# Shaping a minibinder against a cupin domain

The starting design is a 63-residue helical minibinder set against a cupin domain-containing protein from Caulobacteraceae.

Target sequence: MIATRRIASMLIFNLGLALAATPVRAQNARAQSHRGFVTGADEDRTQAPTMLFGASRNTVKVSADDTEGRLSMFEYEGAVRGGPPLHVHDDQDEIFYVREGDYLFQLGDALHRLTAGDTIFLPRGVPHAFSQLSAAGRLVFMFTRAGDMEAFFRDQAAMGAGPPTPQAAQDLFSQHGMRIVGPPLPVE

Starting design: MKPEDFYFFFMGPPEWKKEVIKLVVEEYKKSGNEEFKEVFEVYIKSAEDKKKARKYAEKLLKE

The predicted pose of the binder on its target:
Amino acid sequence: MIATRRIASMLIFNLGLALAATPVRAQNARAQSHRGFVTGADEDRTQAPTMLFGASRNTVKVSADDTEGRLSMFEYEGAVRGGPPLHVHDDQDEIFYVREGDYLFQLGDALHRLTAGDTIFLPRGVPHAFSQLSAAGRLVFMFTRAGDMEAFFRDQAAMGAGPPTPQAAQDLFSQHGMRIVGPPLPVE
Amino acid sequence: MKPEDFYFFFMGPPEWKKEVIKLVVEEYKKSGNEEFKEVFEVYIKSAEDKKKARKYAEKLLKE
Repeated sequence: MIATRRIASMLIFNLGLALAATPVRAQNARAQSHRGFVTGADEDRTQAPTMLFGASRNTVKVSADDTEGRLSMFEYEGAVRGGPPLHVHDDQDEIFYVREGDYLFQLGDALHRLTAGDTIFLPRGVPHAFSQLSAAGRLVFMFTRAGDMEAFFRDQAAMGAGPPTPQAAQDLFSQHGMRIVGPPLPVE
Repeated sequence: MKPEDFYFFFMGPPEWKKEVIKLVVEEYKKSGNEEFKEVFEVYIKSAEDKKKARKYAEKLLKE
């Protein structure tokens, strides 16, 4: 609850100590997330969608800021076959819901074929990967705890269309609580 | 460097894969580390035309 505590911010006008006022718009955004909201089907909650690997649009549907870090939720519009290398999240469980397309998932040592309507739960500490088998696909996915995943996707998108150095790629994962532990899954 | 350092590149478009295999060949030639051969096999398995991918990797190794 964020009720009357905001009144103190109105007194920032004549202090011997410089205090930075929290902008009213930022406080209103927090209040709006407490009351709930709708993110439209084609919208990004942060209004800054990312293009992953120069081809596949990724949008935030519920931001970590909306849930005080408890959860974040995304939609991946897969425009290419394949997927990430085998990796581990140190402190995030991950859930995928297949909205469209055909996917191969690795969970630990097991392989699972998923299609529209299927859900997979990928616990922290367990290696996992996915491969989009169809030409197009859509995944809804979530992290709990949200962690630093929004920043991960922004940093990944900022690498641009050209390949990063191997060091930059490893830094991307390690700086966001992940480790690459094996190869990607095949596309067949 | 280790094989794991190069698997990120396989998340990207096809030109990333051709670029990464050149880098892997360079590391293999510099270090003699046979573990890099697993990246060659991943490259070949990930390709739409596996025979062409194998020829390309073999060509790079001979250069």

Every structure and outcome described here is computed, not measured.

The binder's first helix lays Phe8 among the target's Phe53, Met159, Leu172 and Phe173, with Tyr7 and Phe9 on proline-rich stretches to either side. Its second helix brings Trp16 to a target loop, and its Lys50 forms a salt bridge with the target's Glu188. Throughout, residues numbered 50 or lower are the binder's, and higher ones are the target's. Each round is compared with the working design, the best so far.

## Round 1

Q: The binder's Trp16 lies against the target's Phe53 and Ala161 to Pro164, hydrogen bonding to the Ala161 backbone. What does W16R do?

A: It is predicted to bind more tightly and becomes the working design. Arg16 only grazes Gly160, Gly162 and Pro163, while Phe9 gains Met159 and Ala169 and a few other contacts lapse. Removing the bulky indole may let the first helix settle differently.

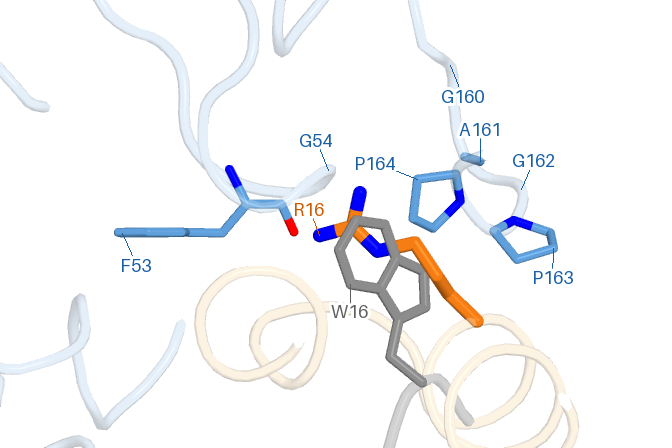
W16R beside Phe53 and Gly160 to Pro164, with the old side chain gray, the new one orange and target residues blue. The close-ups each come from a single predicted structure, whose polar contacts are dashed; the description keeps to bonds found in a majority of the models.

## Round 2

Q: Arg16 skims the target's loop around Gly162. How does the shorter, neutral side chain of R16N fare?

A: It comes out behind, so arginine stays. Asn16 brushes only Gly162, and the binder's Leu23 loses Pro164. Asparagine may lack the reach needed here.

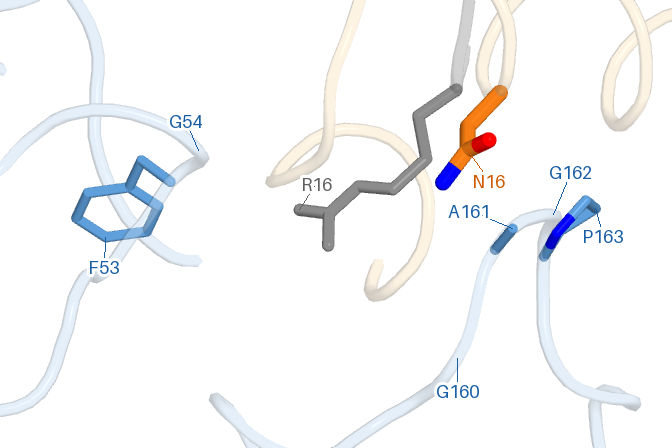
R16N with the target's Phe53 and Gly160 to Pro163.

## Round 3

Q: What about R16P, at the same light contact with that loop?

A: By the model, it is less likely to bind and is dropped. Pro16 makes no lasting contact, probably because its compact ring cannot extend to the target.

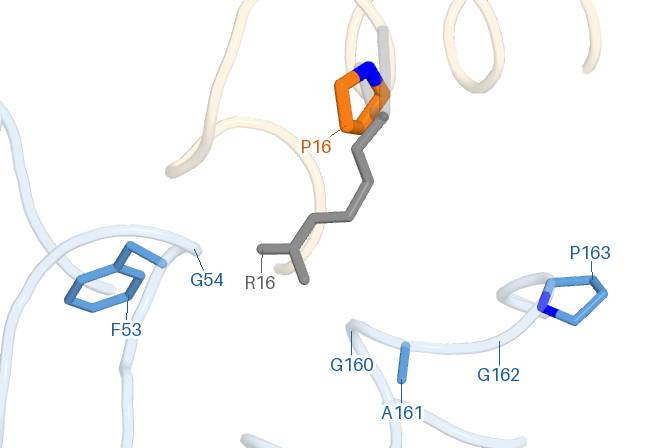
R16P near the target's Phe53 and Gly160 to Pro163.

## Round 4

Q: Leu23, in the binder's second helix, rests on the target's Pro164. What follows from L23W?

A: Predicted binding weakens, and leucine remains. Trp23 meets the same proline, so its extra bulk finds no new partner, though the contacts leave the loss unexplained.

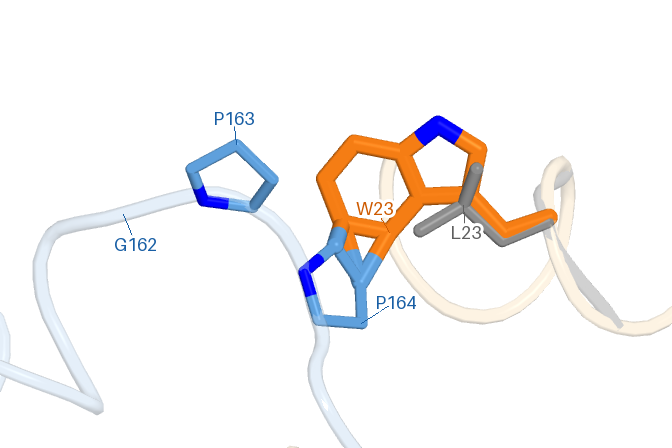
L23W by the target's Gly162 to Pro164, with the old binder laid onto the new pose.

## Round 5

Q: The binder's Phe9 touches the target's Met159, Pro164 and Ala169. How does F9I compare?

A: It is predicted to be highly damaging and is discarded. Ile9 keeps only Pro164. Although still hydrophobic, this shorter, branched side chain apparently cannot span the surface that the flat ring covers.

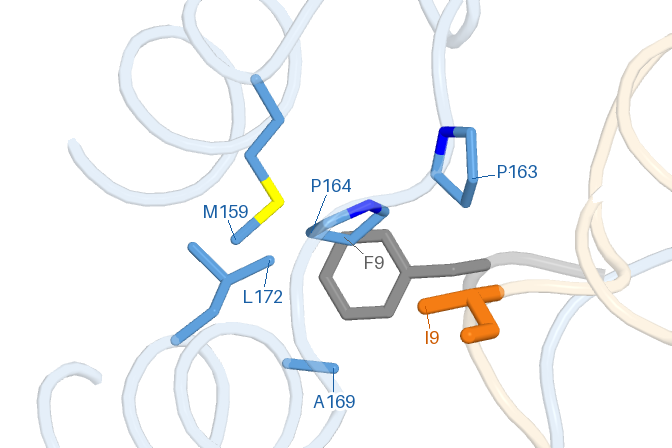
F9I with the target's Met159, Pro164 and Ala169.

## Round 6

Q: Glu48, in a binder loop, has no consistent contact with the target. Does E48D matter?

A: The replacement is predicted to be advantageous and joins the working design. Asp48 lightly touches Arg81 and Val187, and the binder's Pro13 gains Val80. The shorter acid may hold its negative charge better placed for the positive arginine.

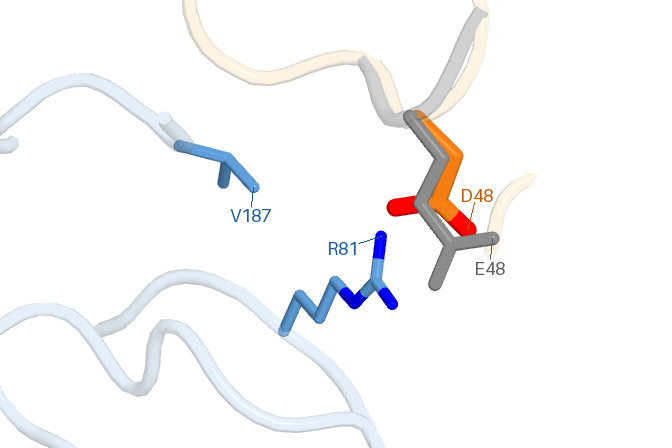
E48D beside the target's Arg81 and Val187.

## Round 7

Q: The binder's Phe8 nestles among the target's Phe53, Gln156, Met159, Leu172 and Phe173. What does the added hydroxyl of F8Y do?

A: The variant is predicted to bind much more weakly, so phenylalanine stays. Tyr8 hydrogen bonds to Gln156 and gains Pro85 and Ala169, but loses Leu172. Fitting a polar group into this greasy pocket probably costs more than the bond repays.

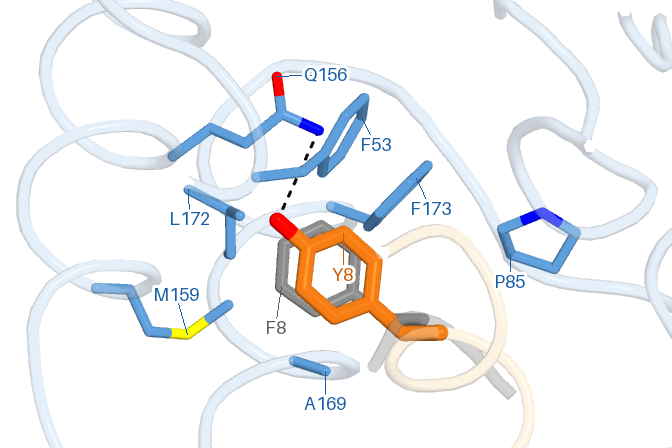
F8Y among the target's Phe53, Gln156, Met159, Leu172 and Phe173.

## Round 8

Q: The binder's Asp5 touches the target's Pro166, Tyr7 covers Gly182 to Pro184, and Met11 meets Phe53 and Gly83 to Pro85. What happens with D5Y/Y7T/M11S?

A: It falls far behind in the prediction and is set aside. The model cannot place the binder reliably. Shrinking two hydrophobic side chains is a plausible cause, but no single replacement can be blamed.

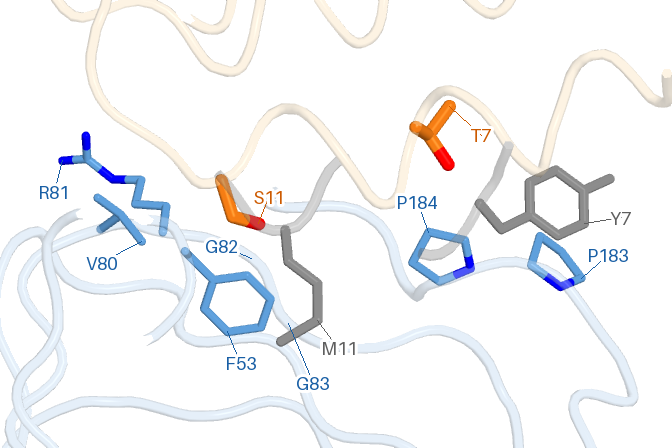
M11S and Y7T with the target's Phe53, Val80 to Gly83, Pro183 and Pro184.

## Round 9

Q: In the current working design, Arg16 hydrogen bonds to the target's backbone at Gly160 and Gly162. How does R16H compare?

A: It is predicted to be tolerated, with no clear gain, so arginine is kept. His16 leans on Phe53 instead, perhaps offsetting the lost bonds. Tryptophan also touched Phe53 yet trailed arginine, so that contact alone cannot explain the result.

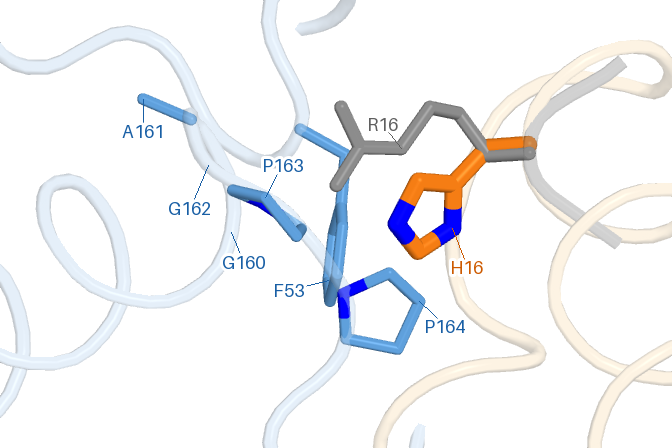
R16H with the target's Phe53 and Gly160 to Pro164.

## Round 10

Q: The binder's Met1 touches the target's Pro166 and Gln167, Phe6 touches Pro166, and Tyr7 covers Gly182 to Pro184. What does M1S/F6D/Y7D bring?

A: The model finds it far less likely to bind, and it is dropped. No dependable pose emerges. Small polar and charged groups probably suit these proline surfaces poorly, though their separate effects are unknown.

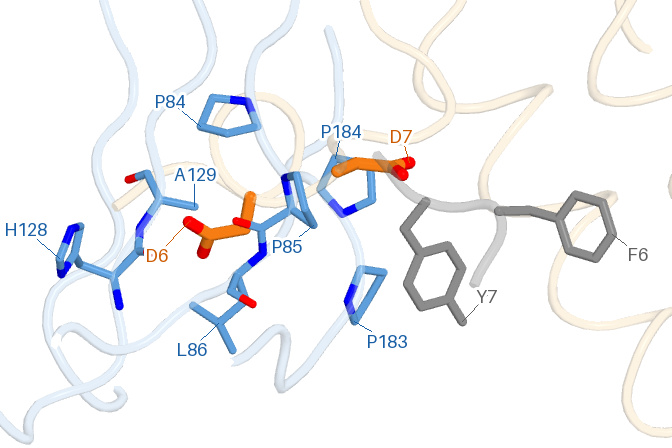
Y7D and F6D with the target's Pro84, Pro85, Pro183 and Pro184, the variant laid onto the earlier design's pose.

## Round 11

Q: Glu4, in the binder's first helix, just reaches the target's Gln170 and Ile180. What is the effect of E4F?

A: Predicted binding is much weaker, and glutamate remains. Phe4 settles against Gln170 and Ile180 to Gly182, while the binder's Lys45 loses Pro186. The ring may gain its contacts by nudging the binder out of position elsewhere.

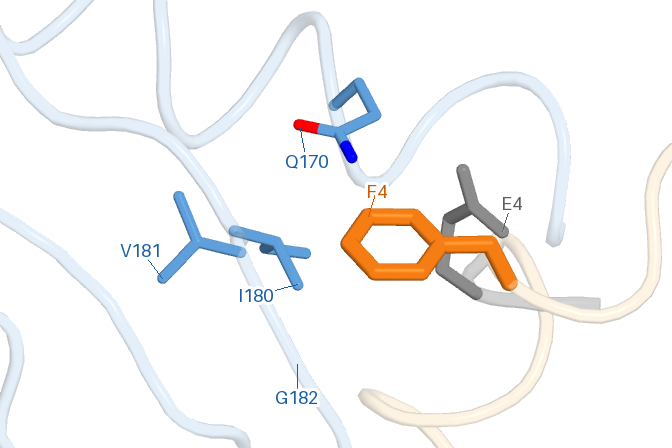
E4F with the target's Gln170 and Ile180 to Gly182.

## Round 12

Q: The binder's Asp48 sits at the edge of the target's Arg81 and Val187. What does D48G change?

A: It comes out behind, so aspartate stays. Gly48 holds no contact with the target. Losing the charge near Arg81, or loosening the loop, could account for this.

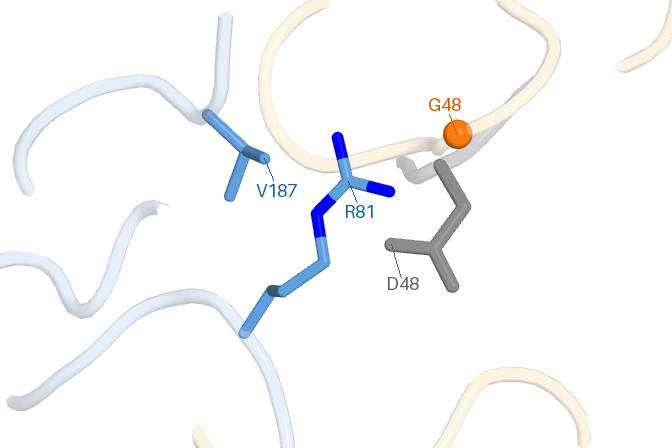
D48G near the target's Arg81 and Val187.

## Round 13

Q: The binder's Met1 and Asp5 lie on the target's Pro166, Met1 also meets Gln167, and Arg16 bonds to Gly160 and Gly162. How does M1N/D5Y/R16K fare?

A: The combination is predicted to be very damaging and is not kept. Asn1 only brushes Gln167, Tyr5 adds Gln170, and Lys16 bonds to Gly162 alone. Farther off, Pro13 loses Val80, and Lys45 loses Pro186 and its backbone bond to Val187. The binder may have shifted, but the cause is not isolated.

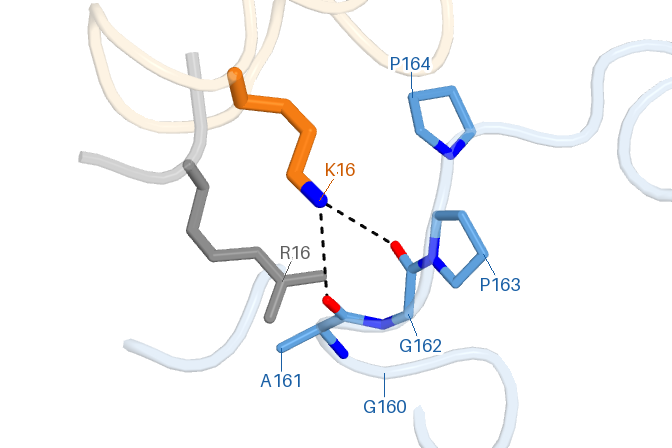
R16K beside the target's Gly160 to Pro164.

## Round 14

Q: Gly12, in the loop after the binder's first helix, grazes the target's Phe53. What does G12I do?

A: By the model, it is much less likely to bind, and glycine is retained. Ile12 still only grazes Phe53, while Phe8 loses Phe53, Phe9 loses Met159 and Met11 loses Gly83. A branched side chain probably distorts the turn that positions these neighbors.

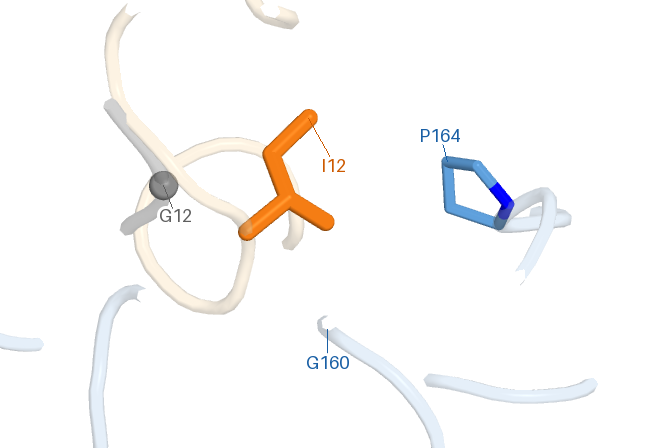
G12I with the target's Gly160 and Pro164, the old binder laid onto the new pose.

## Round 15

Q: The binder's Phe6 rests on the target's Pro166, Lys45 meets Pro186 and shares a backbone hydrogen bond with Val187, and Ser46 skims Val187. What comes of F6Y/K45N/S46T?

A: It comes out ahead in the prediction and becomes the working design. Tyr6 and Asn45 preserve the earlier contacts, while Thr46 also brushes Pro184 and Leu185. Threonine's methyl group may improve the fit, but the credit cannot be divided.

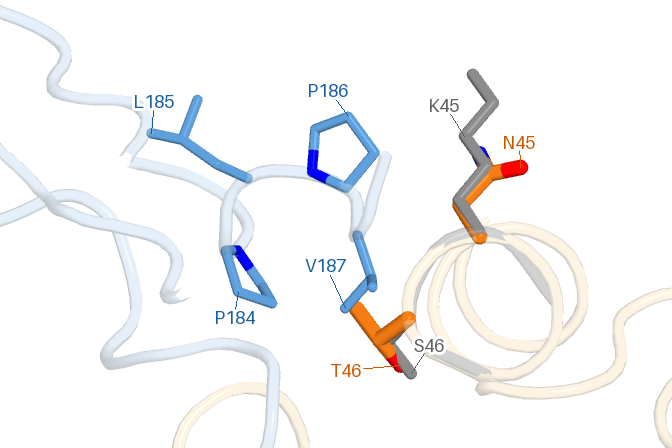
K45N and S46T along the target's Pro184 to Val187.

## The resulting design

The best design overall carries F6Y/W16R/K45N/S46T/E48D and is predicted to bind much more tightly than the start. In its confidently modelled interface, Asp48 forms a salt bridge with the target's Arg81.

Final sequence: MKPEDYYFFFMGPPERKKEVIKLVVEEYKKSGNEEFKEVFEVYINTADDKKKARKYAEKLLKE

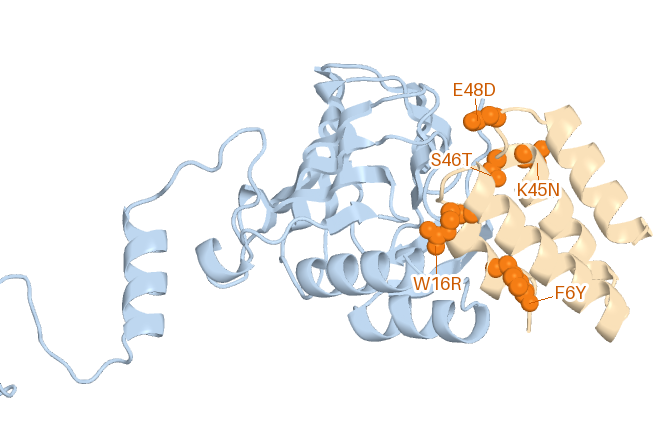
The final complex, with the target pale blue, the binder pale orange and side chains that differ from the start as orange spheres.

## What this target wants

The predictions favor a hydrophobic core on the binder: phenylalanine at 8 in the pocket by the target's Phe53 and Leu172, and another at 9 across Met159, Pro164 and Ala169. Tyr7 and Met11 cover proline-rich surfaces, though they were changed only in combinations.

Around this core, they favor glycine at 12, arginine or histidine at 16, and aspartate at 48 facing the target's Arg81. The backbone bond from position 45 to the target's Val187 survives with lysine or asparagine.

They disfavor a hydroxyl at 8, isoleucine at 9 or 12, asparagine or proline at 16, and bulky rings at 4 or 23. Extra contacts at one position do not by themselves improve predicted binding.